The target is the FKBP-type PPIase domain of trigger factor from Nitratiruptor sp.

Target sequence: GDLVVIDFKGTLEDGSEIEGGSAQNFELRLGSGQFIPGFEEQVEGMKKGETKTIEVTFPEDYPNKELAGKKANFEVTLHTIKEKEKI

Starting antibody Fv, with heavy chain (HC) and light chain (LC) each numbered sequentially: VH: EVQLVESGGGLVQPGGSLRLSCAASGYSFSDMNIHWVRQAPGKGLEWVGMIAVRYGRTRFNPNFKDRFTISADTSKNTAYLQMNSLRAEDTAVYYCATDLHFPRFLHYWGQGTLVTVSS VL: DIQMTQSPSSLSASVGDRVTITCKSSQSLYLSKYKNNALAWYQQKPGKAPKLLIYYANKLESGVPSRFSGSGSGTDFTLTISSLQPEDFATYYCQQAYIELLTFGQGTKVEIK

This is the structural model for those sequences.
């Protein structure tokens, strides 16, 4: 459950950028379940300053039809671990 | 199509409690982030808090943390706002809304349910 | 907390007019790596729920008419309606999503003469 600060940029398999699929300095509590399934799990264990490309698949019933069921690559940079989950 | 329907609003006396419901459909409920936003009569929007349904993790506006709780029941595709120790200033229309995970923009909204706290 | 201040509080305009509404945040919402801003605009008609119009300051939500546009960066943002229509009578809210604690502007009521 760390609170981390990340940048991310999402692209589809054809290389096209996901509209609205990028952010900088985004605060995310790992293990919260707020992000697309599979995303947070692949960010866990990243070190401060590390950049990693992760792959997620959007749920088949995702409301944005242009993304539903598609694989996407996210380039994620972890800047900071702001606090560790107690216990 | 994502649909959200709030219910459970009504008249309650100060100090009382009330539980609001947000029934959700059109997208896997366990993948949803459900937000509660309120609007006092004639006033603007105030974020109350949210639940990331998958693991039941919540976040709150500090102004409500000790009096309100948010939960979800995946067997009913419903999120709840439990409001305790209600005050006159809690009188508002309460909306539930969802985001699409990036960032926290509220793409879908219910029509709201009115809570009136009056002695 | 990030405070959001809108102006004006209300305005009256005629059908066909160009309308602008401003929103100022107490700290920058700019994300320089991807050159976007964590700012949204919502429309709310009387008795109805808010509706998302613009996200990331300038990106139009699906189904929103092209007469709506957003601009600005950092702390200063503008919603523009290029040619006001009768159905645009509503209150408009800005919202920051830079931090987890979401905050909204106080609203701008647009009345049509």
């Amino acid at each position: 459950g760390d609170l981390v600060v990340i940048d991310f940029k999402g692209t589809l398999e054809d290389g096209s950028e996901i509209e609205g699929g990028s952010a900088q300095n985004f605060e995310l509590r790992l293990g919260s379940g707020q992000f697309i399934p599979g995303f947070e799990e692949q960010v866990e264990g990243m070190k401060k300053g590390e950049t990693k490309t992760i792959e997620v698949t959007f749920p088949e019933d995702y409301p944005n039809k242009e993304l539903a069921g598609k694989k996407a690559n996210f380039e994620v940079t972890l800047h900071t671990i702001k606090e560790k989950e107690k216990i | 199509e994502v649909q959200l329907v709030e219910s459970g609003g009504g008249l309650v006396q100060p100090g009382g409690s009330l539980r609001l419901s947000c029934a959700a459909s059109g997208y896997s409920f366990s993948d949803m982030n459900i937000h509660w936003v309120r609007q006092a009569p004639g006033k603007g929007l105030e974020w109350v808090g949210m639940i990331a349904v998958r693991y039941g993790r919540t976040r709150f506006n500090p102004n409500f943390k000790d009096r309100f709780t948010i939960s979800a029941d995946t067997s009913k595709n419903t999120a709840y706002l439990q409001m305790n120790s209600l005050r006159a200033e809690d009188t508002a229309v309460y909306y539930c809304a969802t985001d699409l995970h990036f960032p926290r923009f509220l793409h879908y909204w219910g029509q709201g349910t009115l809570v009136t706290v009056s002695s | 907390d990030i405070q959001m201040t809108q102006s004006p509080s209300s305005l009256s305009a005629s059908v066909g007019d160009r309308v602008t509404i401003t929103c100022k945040s107490s700290q920058s919402l700019y994300l320089s790596k991807y050159k976007n801003n964590a700012l949204a605009w919502y429309q709310q008609k009387p008795g109805k729920a808010p509706k998302l119009l613009i996200y990331y300051a300038n990106k139009l939500e699906s189904g929103v008419p092209s007469r709506f546009s957003g601009s600005g960066s950092g702390t200063d943002f503008t919603l523009t309606i290029s040619s006001l229509q009768p159905e645009d009578f509503a209150t408009y809210y800005c919202q920051q999503a830079y931090i987890e604690l979401l905050t909204f502007g106080q609203g701008t009521k647009v009345e049509i003469k």

All structures and effects on binding described here are computed predictions, not laboratory measurements.

The first candidate carries HC P103H in CDR-H3, where the proline has no lasting contact with the target. It is superior to the starting design by the score and becomes the incumbent, the design on which the next substitution is made. The histidine rests against target Gly20, while HC Tyr27 loses its contact with target Pro59. Glycine leaves the backbone exposed, and a flat imidazole ring may be well suited to covering it.

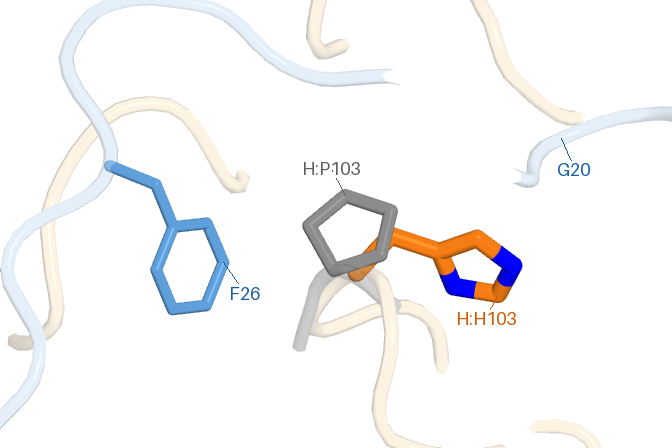
HC P103H near target Gly20 and Phe26, with the old side chain in gray, the new one in orange and target residues in blue. These views use one predicted model apiece and draw its polar contacts as dashes; the text follows the consensus of the predictions, so the two can differ.

HC R57Y replaces a CDR-H2 arginine that touches target Ser32 and forms a salt bridge with target Glu85. The result is a large predicted gain, and the substitution joins HC His103 in the incumbent. The tyrosine lies against target Arg29, Ser32 and Gln34. Elsewhere, HC Arg59 no longer sits near the like charge of target Arg29, and HC Phe102 exchanges target Gly21 for Phe39. Broader packing and less crowding of positive charges probably outweigh the lost salt bridge.

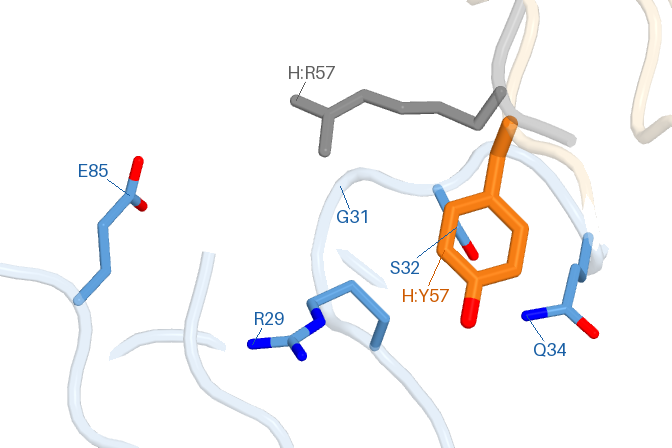
HC R57Y with target Arg29, Ser32, Gln34 and Glu85.

In the framework, LC Y55K changes a tyrosine that only grazes target Glu19 and Gly20. This candidate is inferior by the score and is set aside. The lysine merely brushes target Glu19 and forms no salt bridge. LC Tyr56 loses its hydrogen bond to the backbone of target Ser22, and LC Lys59 stops packing against target Glu19, suggesting that the ring helps position its neighbors.

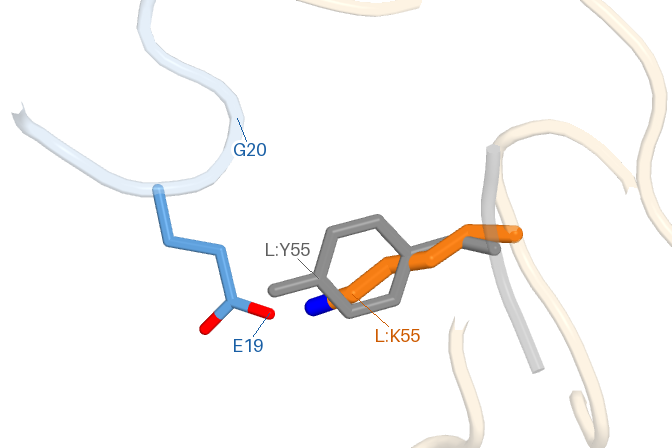
LC Y55K beside target Glu19 and Gly20.

HC F102Y adds a hydroxyl to the CDR-H3 ring that sits among target Phe8, Phe35, Ile36, Phe39, Phe58 and Phe74. A large predicted loss follows, and the incumbent stands. The variant cannot be placed reliably on the target, so its contacts are unknown. The incumbent's structure suggests that this nonpolar pocket offers a hydroxyl neither room nor a partner to replace the water it must shed.

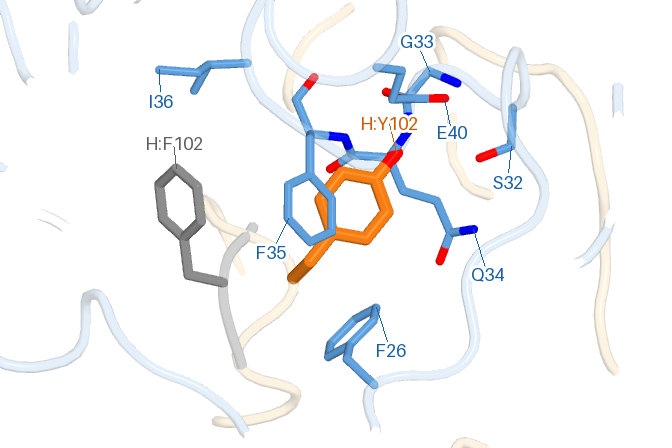
HC F102Y laid onto the incumbent's pose, with target Phe26, Gln34, Phe35 and Ile36.

The CDR-L1 lysine changed in LC K33S forms a salt bridge with target Asp7, lies against Asp7 and Gln24, and hydrogen-bonds to the latter through its backbone. By the score the candidate is far inferior, and the lysine stays. Serine keeps the contacts with target Gln24 and adds a hydrogen bond there, as does LC Glu100 with target Gln34. However, it cannot reach target Asp7, and LC Tyr34 loses hold of target Phe8 and Ala23. The new bonds apparently cannot replace the charge pair and the neighboring packing.

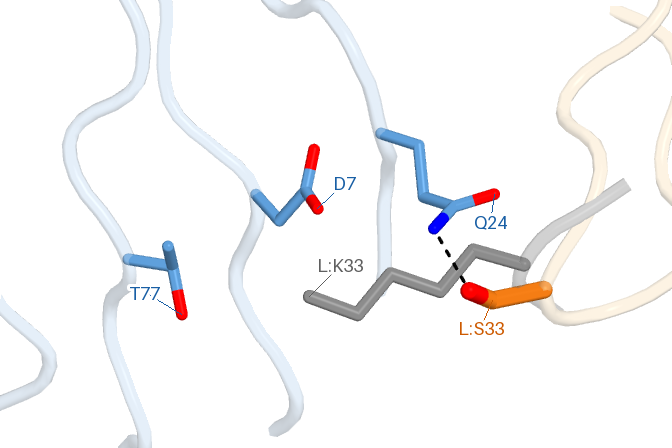
LC K33S with target Asp7, Gln24 and Thr77.

HC Y57N puts a small amide in place of the ring lying across target Arg29, Ser32 and Gln34. The predicted loss is large, so tyrosine is retained. Asparagine touches only target Ser32, hydrogen-bonding to its backbone, and HC Arg59 is again close to target Arg29. Since asparagine is also neutral, tyrosine's advantage probably involves its broad surface as well as the removal of the original charge.

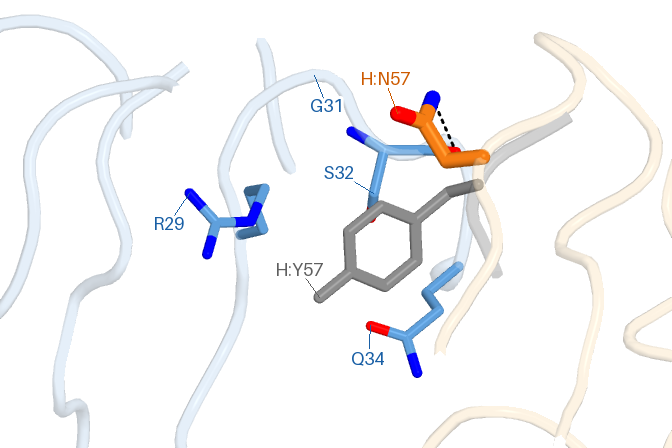
HC Y57N with target Arg29, Ser32 and Gln34.

LC Y34D alters a CDR-L1 tyrosine that spans target Asp7, Phe8, Lys9, Ser22, Ala23 and Gln24 and hydrogen-bonds to the Phe8 backbone. It proves inferior by the score and is not kept. Aspartate makes a hydrogen bond to target Ser22 but lies near the like charge of target Glu17, and nearby LC contacts rearrange. Reduced coverage of the target's strands and charge repulsion are both plausible causes.

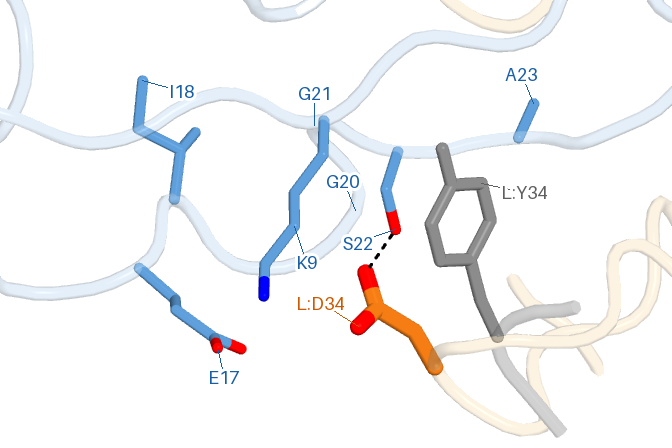
LC Y34D among target Lys9, Glu17, Ser22 and Ala23.

With HC F102N, a short polar side chain replaces the ring held by target Ile36 and the surrounding phenylalanines. The candidate is far inferior by the score, leaving the incumbent in place. No dependable arrangement of the complex emerges. Asparagine would presumably leave much of the pocket empty while burying an amide among hydrocarbon groups.

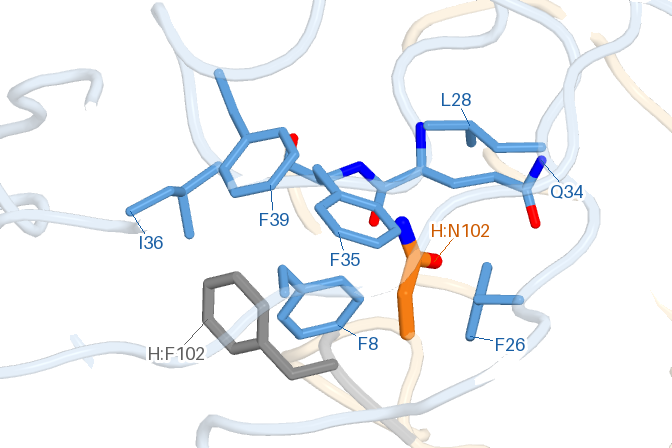
HC F102N superimposed on the incumbent's pose, with target Phe8, Phe26, Phe35, Ile36 and Phe39.

HC H103L exchanges the histidine resting on target Gly20 for an aliphatic residue. This brings a predicted loss, and histidine remains. Leucine contacts target Phe26 instead. Although some packing is gained elsewhere, HC Phe102 trades target Phe39 for Gly21, and HC Arg104 loses its hydrogen bond to the backbone of target Glu27. The new contact may come at the price of seating CDR-H3 less well.

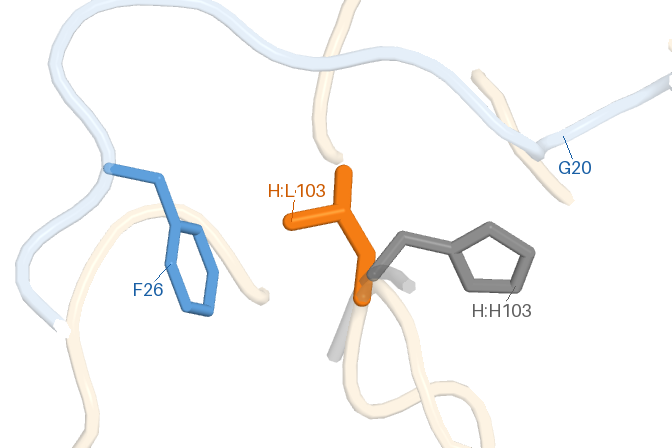
HC H103L near target Gly20 and Phe26.

In CDR-H1, HC Y27V shortens a side chain that lies along the target loop of Asp61, Tyr62 and Pro63. The outcome is a large predicted loss, and the substitution is dropped. Valine reaches only target Pro63. With no other contacts changing, the likeliest cause is the missing ring surface against this loop.

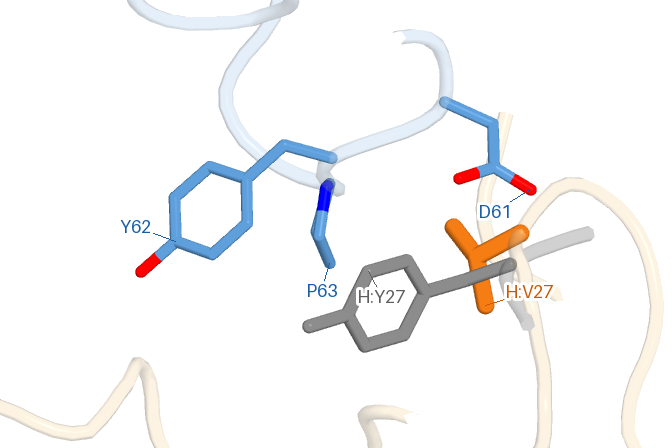
HC Y27V with target Asp61, Tyr62 and Pro63.

HC H101T replaces a CDR-H3 histidine that touches target Phe35, Ile36 and Tyr62 and hydrogen-bonds to that tyrosine. The score places it far below the incumbent, which is kept. Threonine retains only target Phe35, and HC Asp31 parts from target Pro37, although HC Tyr27 regains target Pro59. Histidine seems to have the reach and polarity to link the pocket's rim with the adjoining loop.

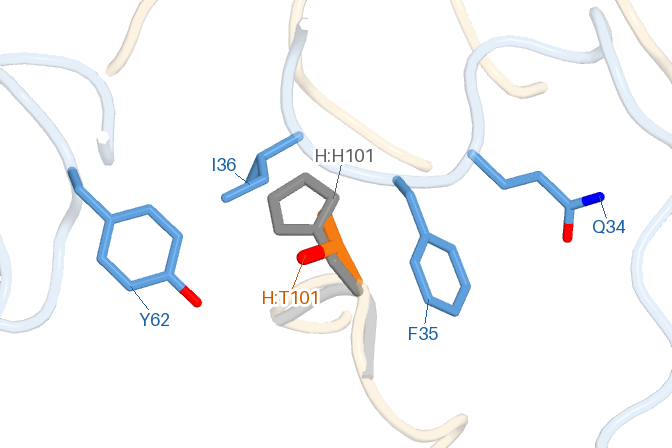
HC H101T with target Gln34, Phe35, Ile36 and Tyr62.

The CDR-H1 aspartate changed in HC D31L touches target Pro37 and sits near the like charge of target Asp61. The candidate is about level by the score, so the incumbent keeps its aspartate. Leucine contacts target Pro37 and Pro59, and HC Ser28 gains a hydrogen bond to target Asp61. These changes look favorable, and the contacts do not explain the lack of a predicted gain.

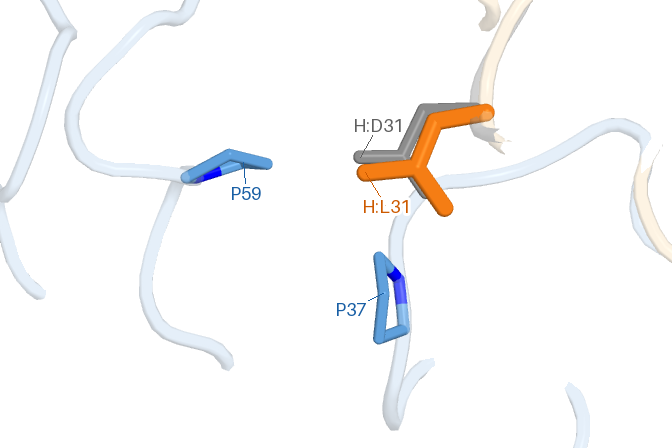
HC D31L beside target Pro37 and Pro59.

HC Y27I sets isoleucine in place of the tyrosine covering target Asp61, Tyr62 and Pro63. It is inferior by the score and is not carried forward. Like valine, isoleucine touches only target Pro63, which suggests that hydrophobicity without the ring's reach is insufficient. The contacts do not show why its predicted loss is milder than valine's.

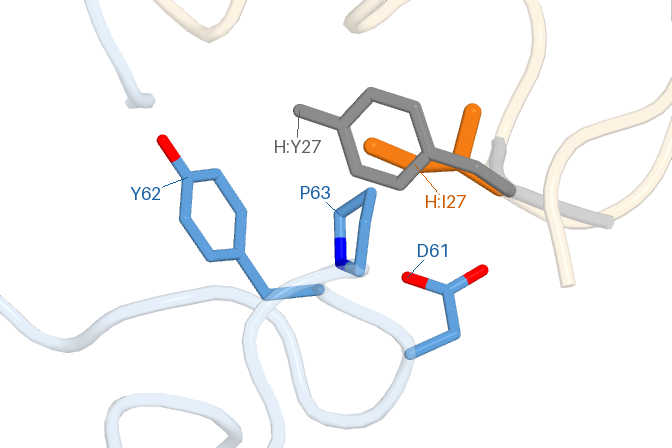
HC Y27I with target Asp61, Tyr62 and Pro63.

HC R104I changes a CDR-H3 arginine that leans on target Phe26 and hydrogen-bonds to the backbone of target Glu27. A large predicted loss leaves the incumbent unchanged. Isoleucine makes no persistent contact, and new hydrogen bonds from LC Ser32 to target Gln24 and from LC Tyr55 to target Glu19 do not compensate. Arginine probably suits the site because it combines a long packing surface with a tip that donates hydrogen bonds.

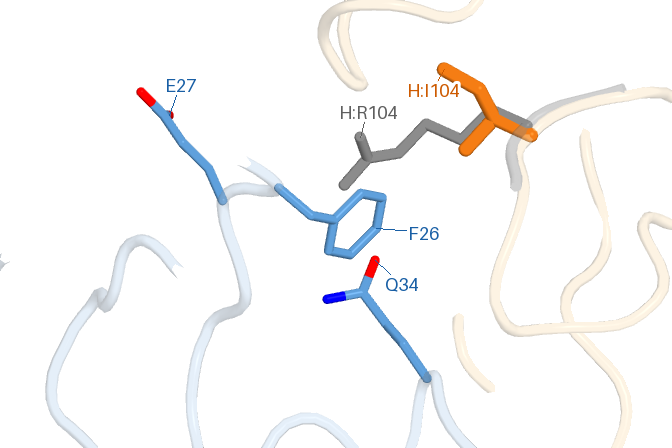
HC R104I with target Phe26, Glu27 and Gln34.

LC Y55S trims the framework tyrosine at the fringe of target Glu19 and Gly20. The candidate is inferior by the score, and tyrosine stays. Serine has no stable contact with the target. HC His103 shifts from target Gly20 to Phe26, and HC Arg104 loses target Phe26 and Glu27, though hydrogen bonds appear elsewhere. As with lysine here, the lost contacts are mainly those of other residues, again implying a supporting role for the ring.

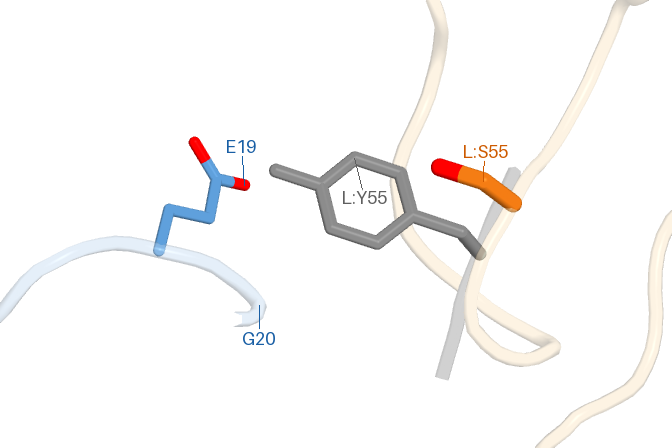
LC Y55S beside target Glu19 and Gly20.

HC S28T adds a methyl group to a CDR-H1 serine whose backbone hydrogen-bonds to target Asp61. This candidate is superior by the score and becomes the incumbent. Threonine keeps the backbone bond and also bonds to target Asp61 through its side chain. HC Tyr27 regains target Pro59, and HC His101 switches its hydrogen bond from target Tyr62 to the backbone of target Gln34. The branched side chain may hold its hydroxyl in a more useful orientation.

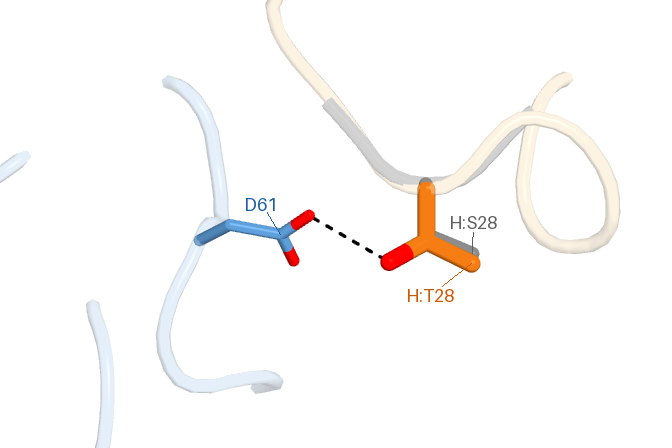
HC S28T next to target Asp61.

HC F102N is now made in the incumbent carrying HC Thr28, where the phenylalanine still meets target Phe8, Phe35, Ile36, Phe39, Phe58 and Phe74. The predicted loss is again large, and phenylalanine is retained. Once more the complex cannot be modelled with confidence. The added hydrogen bond in CDR-H1 apparently does little to relieve the need for a nonpolar ring in the pocket.

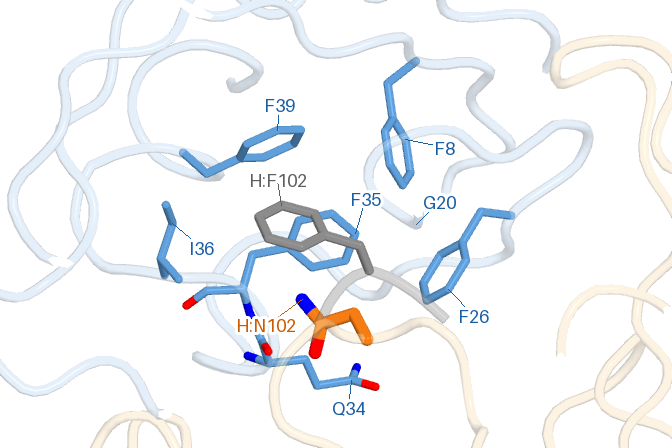
HC F102N overlaid on the pose of the HC Thr28 incumbent, with target Phe8, Phe26, Phe35, Ile36 and Phe39.

The best design of the series combines HC S28T, R57Y and P103H. It is far superior to the start by the score, and its interface is predicted with confidence.

Final sequence: VH: EVQLVESGGGLVQPGGSLRLSCAASGYTFSDMNIHWVRQAPGKGLEWVGMIAVRYGYTRFNPNFKDRFTISADTSKNTAYLQMNSLRAEDTAVYYCATDLHFHRFLHYWGQGTLVTVSS VL: DIQMTQSPSSLSASVGDRVTITCKSSQSLYLSKYKNNALAWYQQKPGKAPKLLIYYANKLESGVPSRFSGSGSGTDFTLTISSLQPEDFATYYCQQAYIELLTFGQGTKVEIK

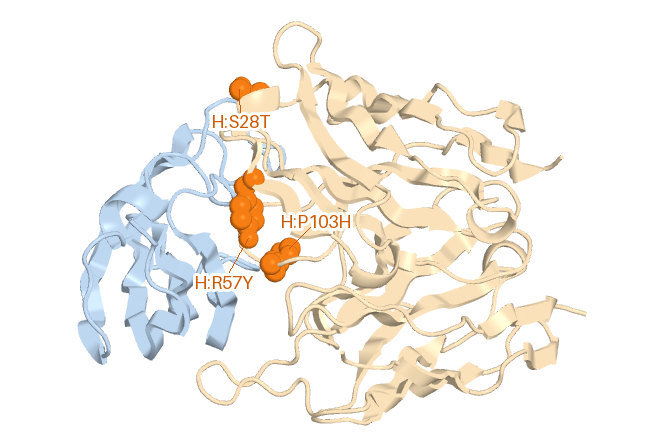
The whole final complex, with the target in pale blue, the binder in pale orange and the side chains that differ from the start as orange spheres.

Against this target, the predictions favor a binder anchored by a nonpolar aromatic ring, HC Phe102, in the phenylalanine-rich pocket. Around it they favor histidine at HC 101 to span the rim, histidine at HC 103 against target Gly20, and a long hydrogen-bond donor, HC Arg104, reaching past target Phe26 to the Glu27 backbone.

Farther out, the preference is for broad aromatic side chains: HC Tyr27 on the target loop from Pro59 to Pro63, HC Tyr57 across target Arg29, Ser32 and Gln34, and LC Tyr34 on the target's strands. LC Tyr55 appears to support the interface despite little contact of its own. The favored polar partners are LC Lys33 for target Asp7 and HC Thr28 for target Asp61, while HC 31 accepts aspartate or leucine about equally.

The predictions disfavor polar groups in the pocket, even a single added hydroxyl, and smaller side chains where a ring or long chain spans neighboring target residues. They also suggest avoiding extra positive charge near target Arg29 and negative charge near target Glu17. A new hydrogen bond seldom repays the packing given up to make it.